How does a protein grip a patch where exposed charges sit beside greasy side chains? This site on the ribonuclease P protein component of Psychroflexus sets a glutamate-rich loop next to a helix bearing isoleucine and tyrosine. A binder must cover the nonpolar surface while finding partners for any carboxylate it takes out of water.

The target sequence: MLKPLFTYQNKEKLKSRKIIKYIFEEGKSIKTYPLLIRYVESELEYQQVGVSVSKRNFKKAVDRNRIKRQLREAYRLHKSQILDKNKSYSVMILYIGKTHLESEKIHKVMHTLLNDIK

The starting binder, a nanobody: QVQLVESGGGLVQAGGSLRLSCAASGFTRNILAMGWYRQAPGKQRELVAAILRGDVEELADFVEGRFTISRGNAKNTVYLQMNSLSVEDTAVYYCATRVRTPSGYTRRYWGQGTQVTVSS

Folding the sequences together gives this model.
């Protein structure tokens, strides 16, 4: 079934404030503008991923939600790059750009960054 | 020599409670996580609860507030308090540790498992 390769299921959505804080405090960082990824290894059998858009750079919620949808779509389509044969990660994907970008550019950066997670 | 010693499993009625314990020995300062996994017949082993560095917890969604993981007074000891047990919690429960090896990779070590059986 191809569903896990191209979906972003509810259980894969990072929700725990404690884990998010842990990622921020203890996690590794990788960056290719306009994306920054922070991550830690997880004990779960699947990835947990959250997305964030800076309120400083995008004051209107509609703009942040549009970018979040772009990030989730890009993650969903490129998540195979994060797959390690025996490791799971908890990941925060941050949009640090100041302007909207085309989805194609976001996909290219997402592909590269997800591949670089170690 | 690495050892994980589990205890506290057994038979319990639905709605009841059990407390599992695990003591780890032979490990050095490289423990990254300690916790509990379970495996029911015909299913894959799955996380129940783990404690990471800084006492940060990872809990499986199915726990839903029913289980609490904690550290014991003894070094490298963890407990799993299991409340409001249901038949679906019947499984072999394994203590596990994840450590960083001298080569820099991580590895997980497993205990022998303890049976938890919940009767209706």
């Amino acid at each position: 079934m191809l569903k896990p390769l191209f979906t972003y299921q509810n259980k894969e959505k990072l929700k725990s404030r404690k884990i998010i804080k842990y990622i921020f405090e203890e996690g590794k960082s990788i960056k290719t503008y306009p994306l920054l990824i922070r991550y830690v290894e997880s004990e779960l059998e699947y990835q947990q991923v959250g997305v964030s858009v800076s309120k400083r750079n995008f004051k209107k919620a509609v703009d942040r939600n549009r970018i979040k949808r772009q990030l989730r779509e890009a993650y969903r389509l490129h998540k195979s790059q994060i797959l390690d044969k025996n490791k799971s990660y908890s990941v925060m994907i941050l949009y640090i750009g100041k302007t909207h970008l085309e989805s194609e550019k976001i996909h290219k950066v997402m592909h590269t960054l997800l591949n670089d997670i170690k | 020599q690495v050892q994980l010693v589990e205890s506290g499993g057994g038979l319990v009625q639905a709605g009841g409670s059990l407390r599992l314990s695990c003591a780890a020995s032979g490990f050095t300062r490289n423990i990254l996580a300690m916790g509990w996994y379970r495996q029911a017949p015909g299913k894959q082993r799955e996380l129940v609860a783990a404690i990471l560095r800084g006492d940060v917890e990872e809990l499986a969604d199915f726990v839903e507030g029913r289980f609490t993981i904690s550290r014991g007074n003894a070094k490298n000891t963890v407990y799993l308090q299991m409340n409001s047990l249901s038949v679906e919690d019947t499984a072999v429960y394994y203590c596990a540790t994840r450590v960083r090896t001298p080569s820099g990779y991580t590895r997980r070590y497993w205990g022998q498992g303890t049976q938890v059986t919940v009767s209706s």

Every structure and binding outcome here is computed, and none is measured. Numbering runs sequentially along each chain and follows no antibody scheme.

At the start, the binder's CDR2 meets the target helix through L52, R53 and V56. Binder residues A33, Y37, L47, A50, E58, R98 and R108 gather around the target's loop residue E43. All mutations are in the binder, and each variant is compared with the working design, the best so far.

Problem: Do V56→Y, E58→M and R108→H together bring a gain of affinity?

Solution: No, predicted affinity falls sharply. Beforehand, V56 rests against target I19 and Y22, E58 hydrogen-bonds to target S42 and the E43 backbone, and R108 forms a salt bridge with E43. The variant has no reliable pose, and no single mutation can be blamed.

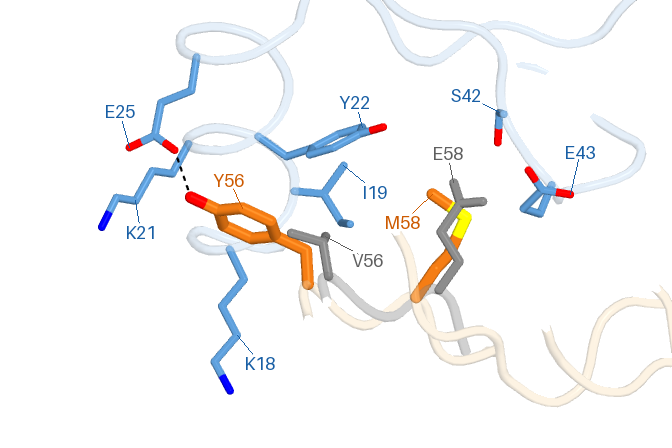
E58→M and V56→Y near target I19, Y22, S42 and E43, with old side chains gray, new ones orange and target residues blue. Here and below, any dashes link polar atoms that lie close in one sampled model; some don't hold up in repeat predictions, and the text doesn't count them.

Problem: Does A33→K, in CDR1, hurt binding?

Solution: Yes, predicted binding suffers badly. The alanine lies against target E43, so a lysine might seem to offer a salt bridge, yet no dependable pose emerges. There is probably too little room for a long side chain.

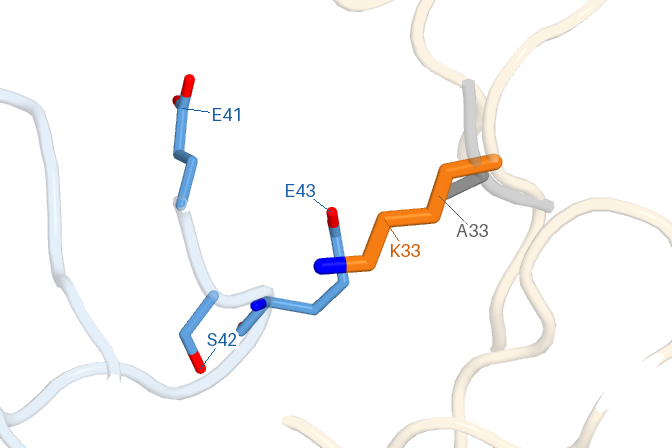
A33→K, overlaid on the earlier pose, beside target E41, S42 and E43.

Problem: What is the binding outcome of E58→D?

Solution: A predicted reduction, with the pose left uncertain. Aspartate keeps the charge but is one methylene shorter, so it may fall short of target S42 and the E43 backbone.

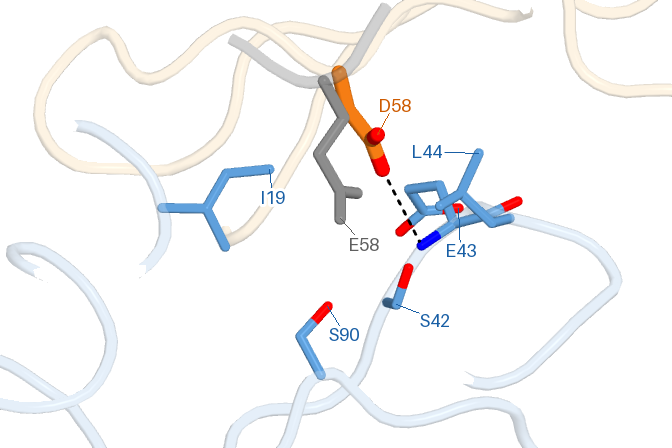
E58→D with target S42, E43 and L44.

Problem: Is V56→L a gain-of-affinity mutation?

Solution: Yes, predicted affinity improves, and this becomes the working design. Leucine keeps the contacts with target I19 and Y22 and also reaches K18. The binder's R53 gains a backbone hydrogen bond to Y22, and its E58 no longer sits close to the like charge of target E43. The longer hydrocarbon may seat CDR2 better on the helix.

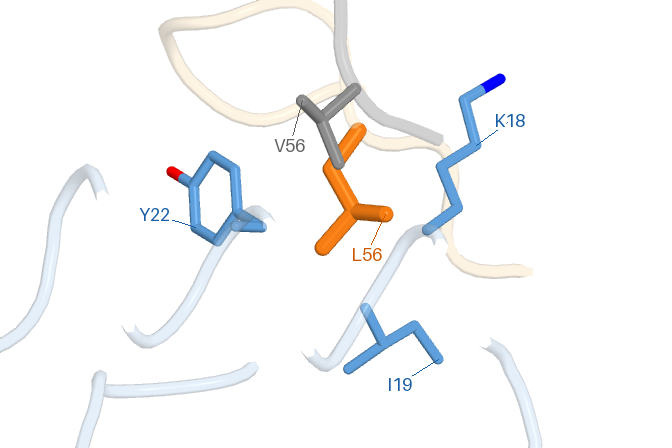
V56→L with target K18, I19 and Y22.

Problem: Does E58→V hurt binding?

Solution: Yes, modelled binding is far weaker, with no trustworthy pose. The glutamate lies against target S42 and L44 while making its hydrogen bonds, which a valine side chain cannot form.

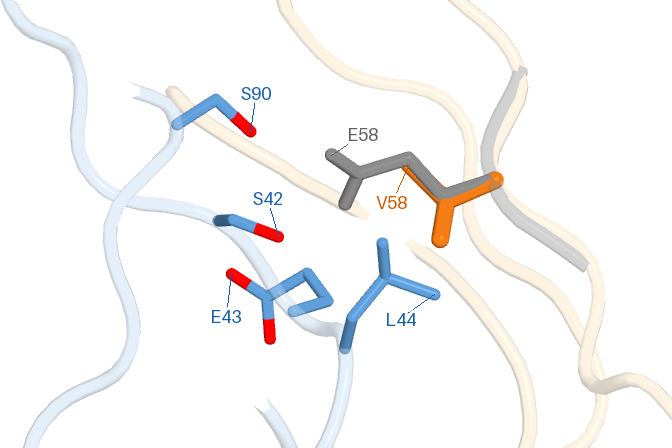
E58→V, overlaid on the earlier pose, near target S42, E43 and L44.

Problem: What happens to binding with E58→Y?

Solution: A large predicted reduction, and the binder cannot be placed reliably. Tyrosine can hydrogen-bond, but its rigid ring probably cannot reproduce glutamate's approach to target S42 and the E43 backbone.

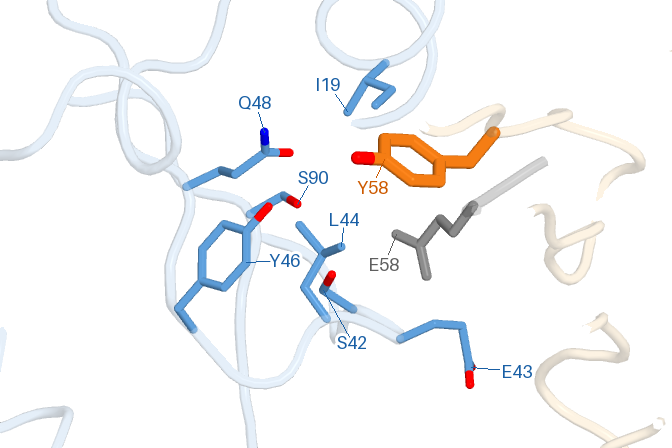
E58→Y among target S42, E43, L44 and Y46.

Problem: Does P102→D, in CDR3, raise affinity?

Solution: Yes, computed affinity improves, and D102 is carried forward. Neither residue touches the target steadily, so contacts do not explain the gain. Altered loop flexibility or long-range electrostatics are possibilities.

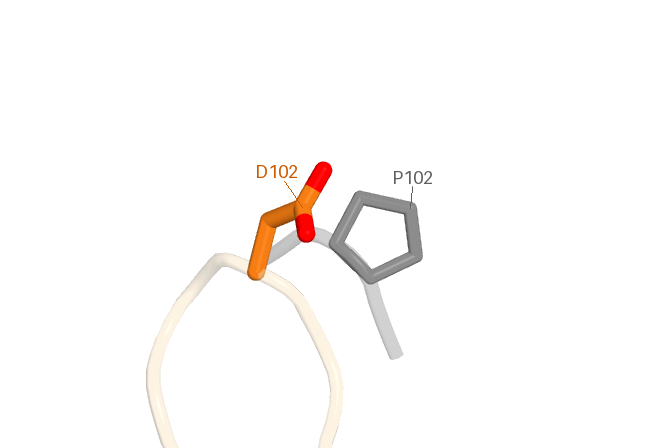
P102→D, with no target residue near enough to draw.

Problem: Does L56→H hurt binding?

Solution: Yes, the predicted loss is large. Histidine still meets target I19 and Y22 but lets go of K18. Hydrogen bonds also vanish from binder L47, E58 and T106 to target E45, S42 and K87, respectively. A polar ring may fit the helix poorly enough to shift the whole binder.

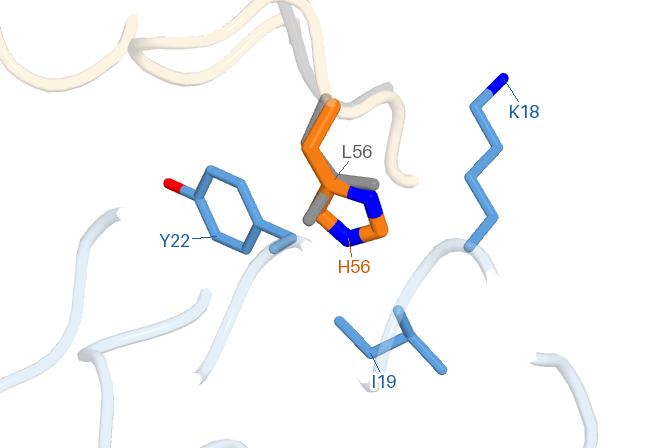
L56→H with target K18, I19 and Y22.

Problem: What is the binding outcome of L52→F, L56→V and E58→L together?

Solution: A steep predicted reduction, without a credible pose. Both leucines on the target helix change, and the side chain that bonds to target S42 disappears. Losing E58 could be enough, but its share is not isolated.

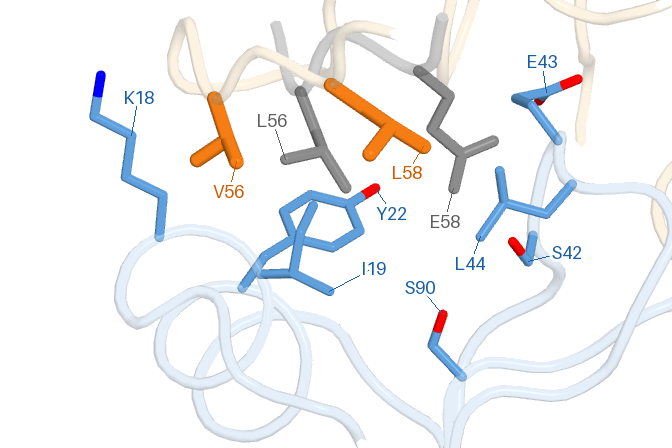
L56→V and E58→L near target I19, Y22, S42 and E43.

Problem: Are N30→D, Y105→E and R108→H a gain-of-affinity combination?

Solution: Yes, predicted affinity improves, and all three join the working design. In CDR3, H108 replaces arginine's salt bridge to target E43 with a hydrogen bond and close packing. Binder positions 30 and 105 make no lasting contact before or after. Histidine's fit may help, as may a more negative binder facing a lysine-rich target, but the credit cannot be divided.

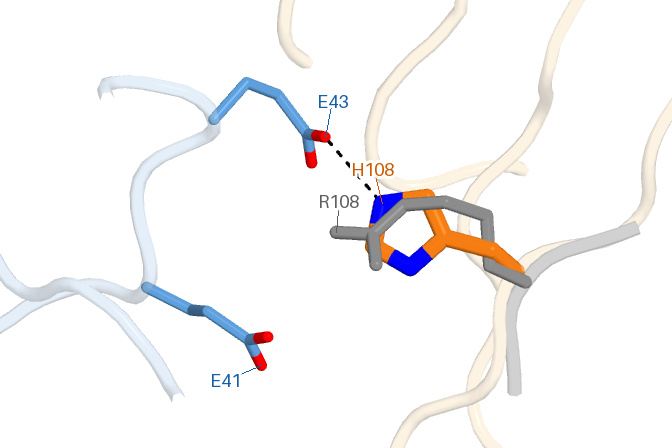
R108→H with target E41 and E43.

Problem: Does E58→L on its own hurt binding?

Solution: Yes, computed binding drops heavily, and the pose is unresolved. Leucine has roughly glutamate's bulk but no side-chain oxygen for target S42 or the E43 backbone. Filling the space is apparently not enough.

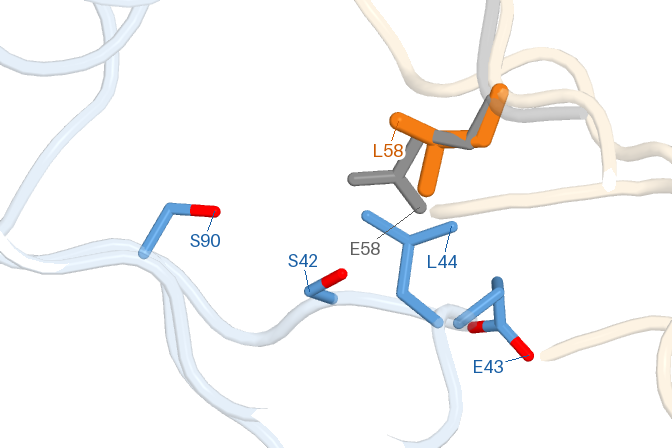
E58→L, overlaid on the earlier pose, near target S42, E43 and L44.

Problem: What does E58→V do to binding in the present working design?

Solution: Again it brings a large predicted reduction and no reliable pose. The mutations adopted in between do not appear to compensate for losing glutamate's hydrogen bonds to the target loop.

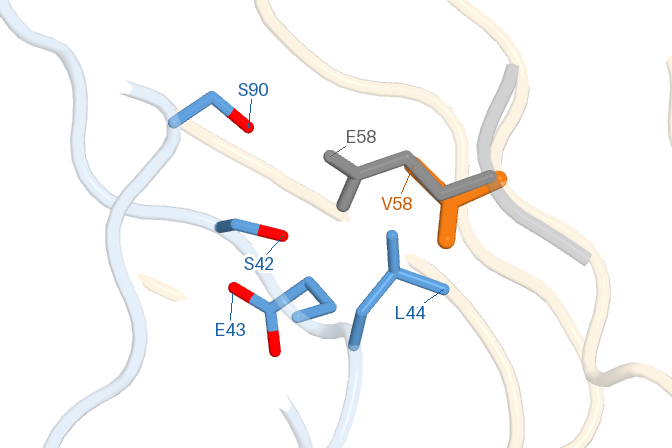
E58→V, overlaid on the earlier pose, beside target S42, E43, L44 and S90.

Problem: Do L59→M, R98→K and T106→L raise affinity?

Solution: No, modelled affinity is much lower. Binder position 59 only grazes target L44 either way. In CDR3, K98 keeps the salt bridges to target E41 and E43 but loses arginine's hydrogen bond to the E41 backbone. L106 merely leans on E41, where threonine hydrogen-bonds to both E41 and target K87. The lost polar contacts are a plausible joint cause.

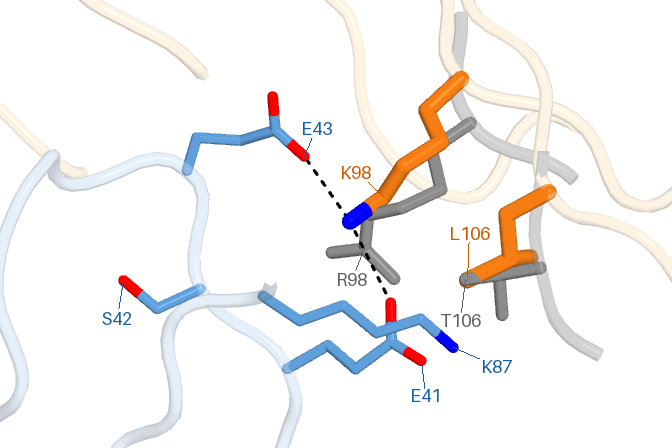
R98→K and T106→L with target E41, S42, E43 and K87.

Problem: Does L52→Y hurt binding?

Solution: Yes, it is predicted to hurt greatly. Leucine rests on target Y22, whereas tyrosine turns to target E43 and hydrogen-bonds to its backbone. The binder's E58 loses its own bond to that backbone, along with its hold on target S42. The new contact seems to displace more valuable ones.

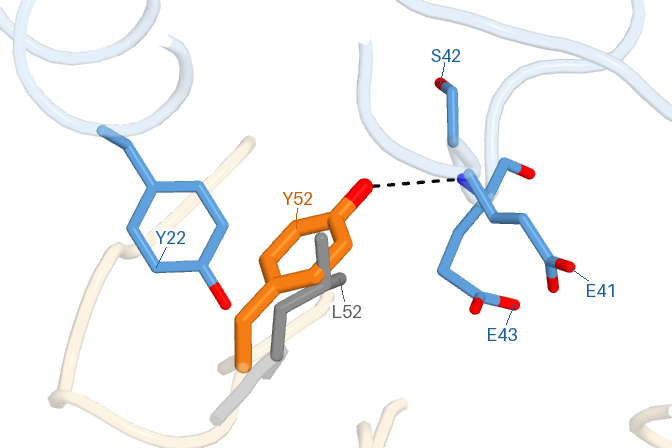
L52→Y with target Y22, E41, S42 and E43.

Problem: What is the binding outcome of L52→Y combined with G54→Q and T106→S?

Solution: A large predicted reduction, with no settled pose. In the working design, G54 brushes target Y22 and E26, and T106 bonds to target E41 and K87. The tyrosine is damaging alone, and its companions fail to rescue it.

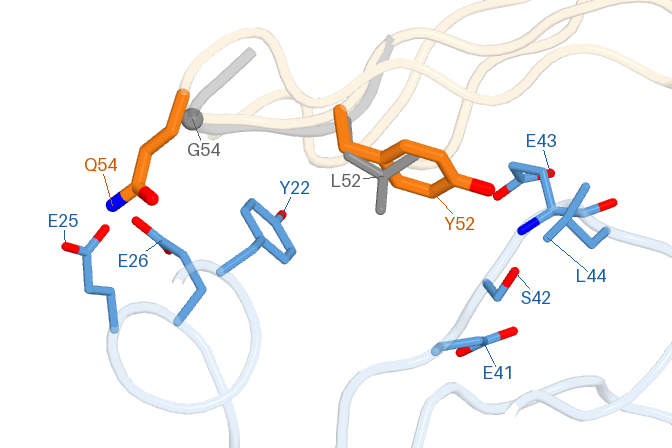
L52→Y and G54→Q, overlaid on the earlier pose, near target Y22, E26 and E43.

Problem: Is L56→V alone a gain-of-affinity mutation?

Solution: No, predicted affinity falls a long way. Here valine touches target K18, I19 and Y22 as leucine does, so reaching K18 cannot by itself explain leucine's advantage. Binder R53 loses its backbone hydrogen bond to Y22, again suggesting that position 56 affects how CDR2 sits.

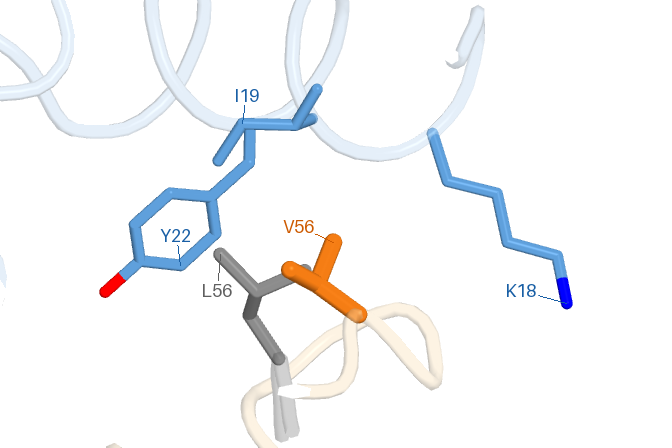
L56→V with target K18, I19 and Y22.

Problem: Do L52→D, G54→M and L56→K hurt binding?

Solution: Yes, modelled binding is far poorer, and no pose is convincing. Charges replace both leucines that cover target Y22, while a long side chain replaces glycine. Lost nonpolar packing is a likely contributor.

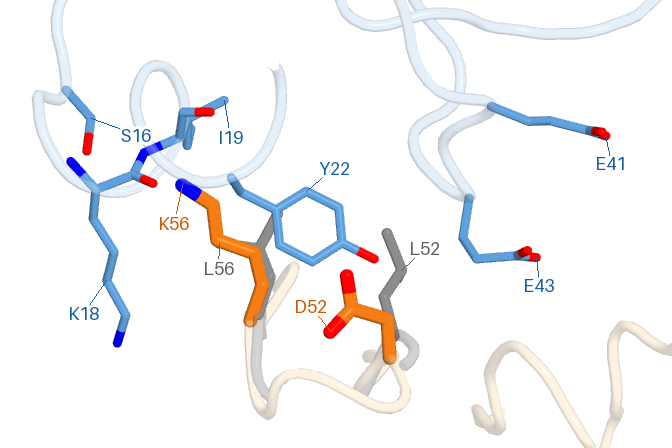
L56→K and L52→D, overlaid on the earlier pose, near target K18, I19, Y22 and E43.

Problem: How does binding respond to R53→K, L59→R and R98→K?

Solution: With a predicted reduction. K53 keeps the backbone bond to target Y22 but loses the salt bridge to E26. K98 retains its salt bridges, yet gives up packing against target E41 and bonding to its backbone. R59, like leucine, hardly meets target L44. Lysine seems an incomplete substitute for arginine's longer, broader side chain, though neither swap is tested alone.

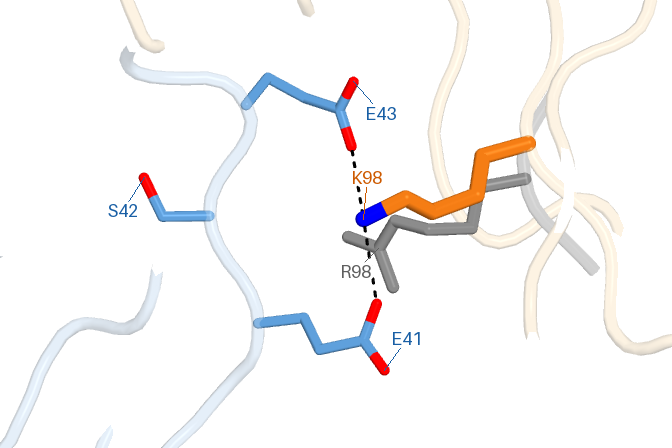
R98→K with target E41, S42 and E43.

Problem: Does L56→I bring a gain of affinity?

Solution: No, computed affinity declines. Isoleucine contacts the same target residues, K18, I19 and Y22. Binder D55 gains a backbone hydrogen bond to K18, while binder T106 loses its bond to target K87. Branching next to the backbone may suit this spot less well, which would also fit valine.

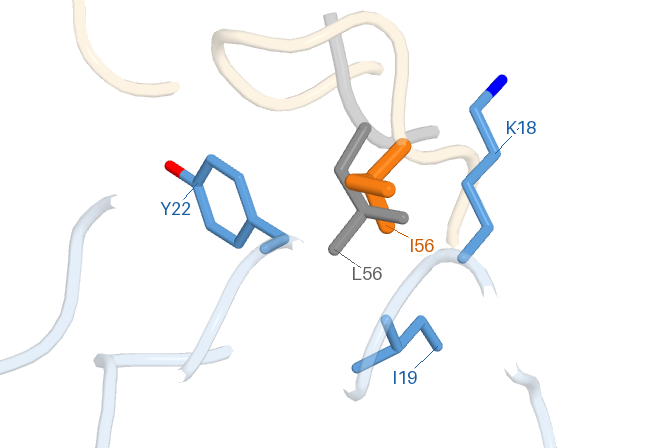
L56→I with target K18, I19 and Y22.

The best design overall therefore carries N30→D, V56→L, P102→D, Y105→E and R108→H. It is predicted to bind far better than the start, with moderate confidence in the modelled interface.

Its sequence: QVQLVESGGGLVQAGGSLRLSCAASGFTRDILAMGWYRQAPGKQRELVAAILRGDLEELADFVEGRFTISRGNAKNTVYLQMNSLSVEDTAVYYCATRVRTDSGETRHYWGQGTQVTVSS

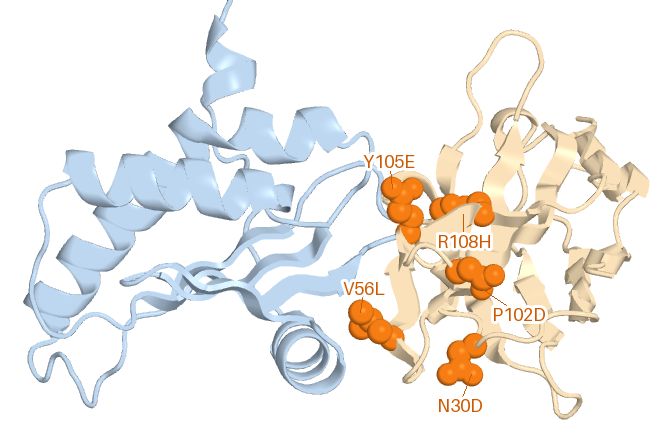
The final complex, with the target pale blue, the binder pale orange and side chains that differ from the start as orange spheres.

So what does this target want? Around its acidic stretch from E41 to E45, the predictions favor well-placed hydrogen bonds. The clearest case is the binder's E58, which holds target S42 and the E43 backbone and outperforms every replacement tried. The favored design also sets R98 and T106 against target E41, and surrounds target E43 with polar Y37, R98 and H108 and nonpolar A33, L47 and A50.

On the target helix, the predictions favor leucines at binder positions 52 and 56 over Y22, with R53 paired to target E26. Away from the contact surface, they favor aspartate at binder position 102, while the acids at 30 and 105 are supported only together with H108.

They argue against shortening E58 or removing its carboxylate, putting lysine at 33 or tyrosine at 52, and using histidine or a β-branched residue at 56. More tentatively, since these mutations come only in groups, they disfavor charges at 52 and 56 and lysine in place of the arginines at 53 and 98.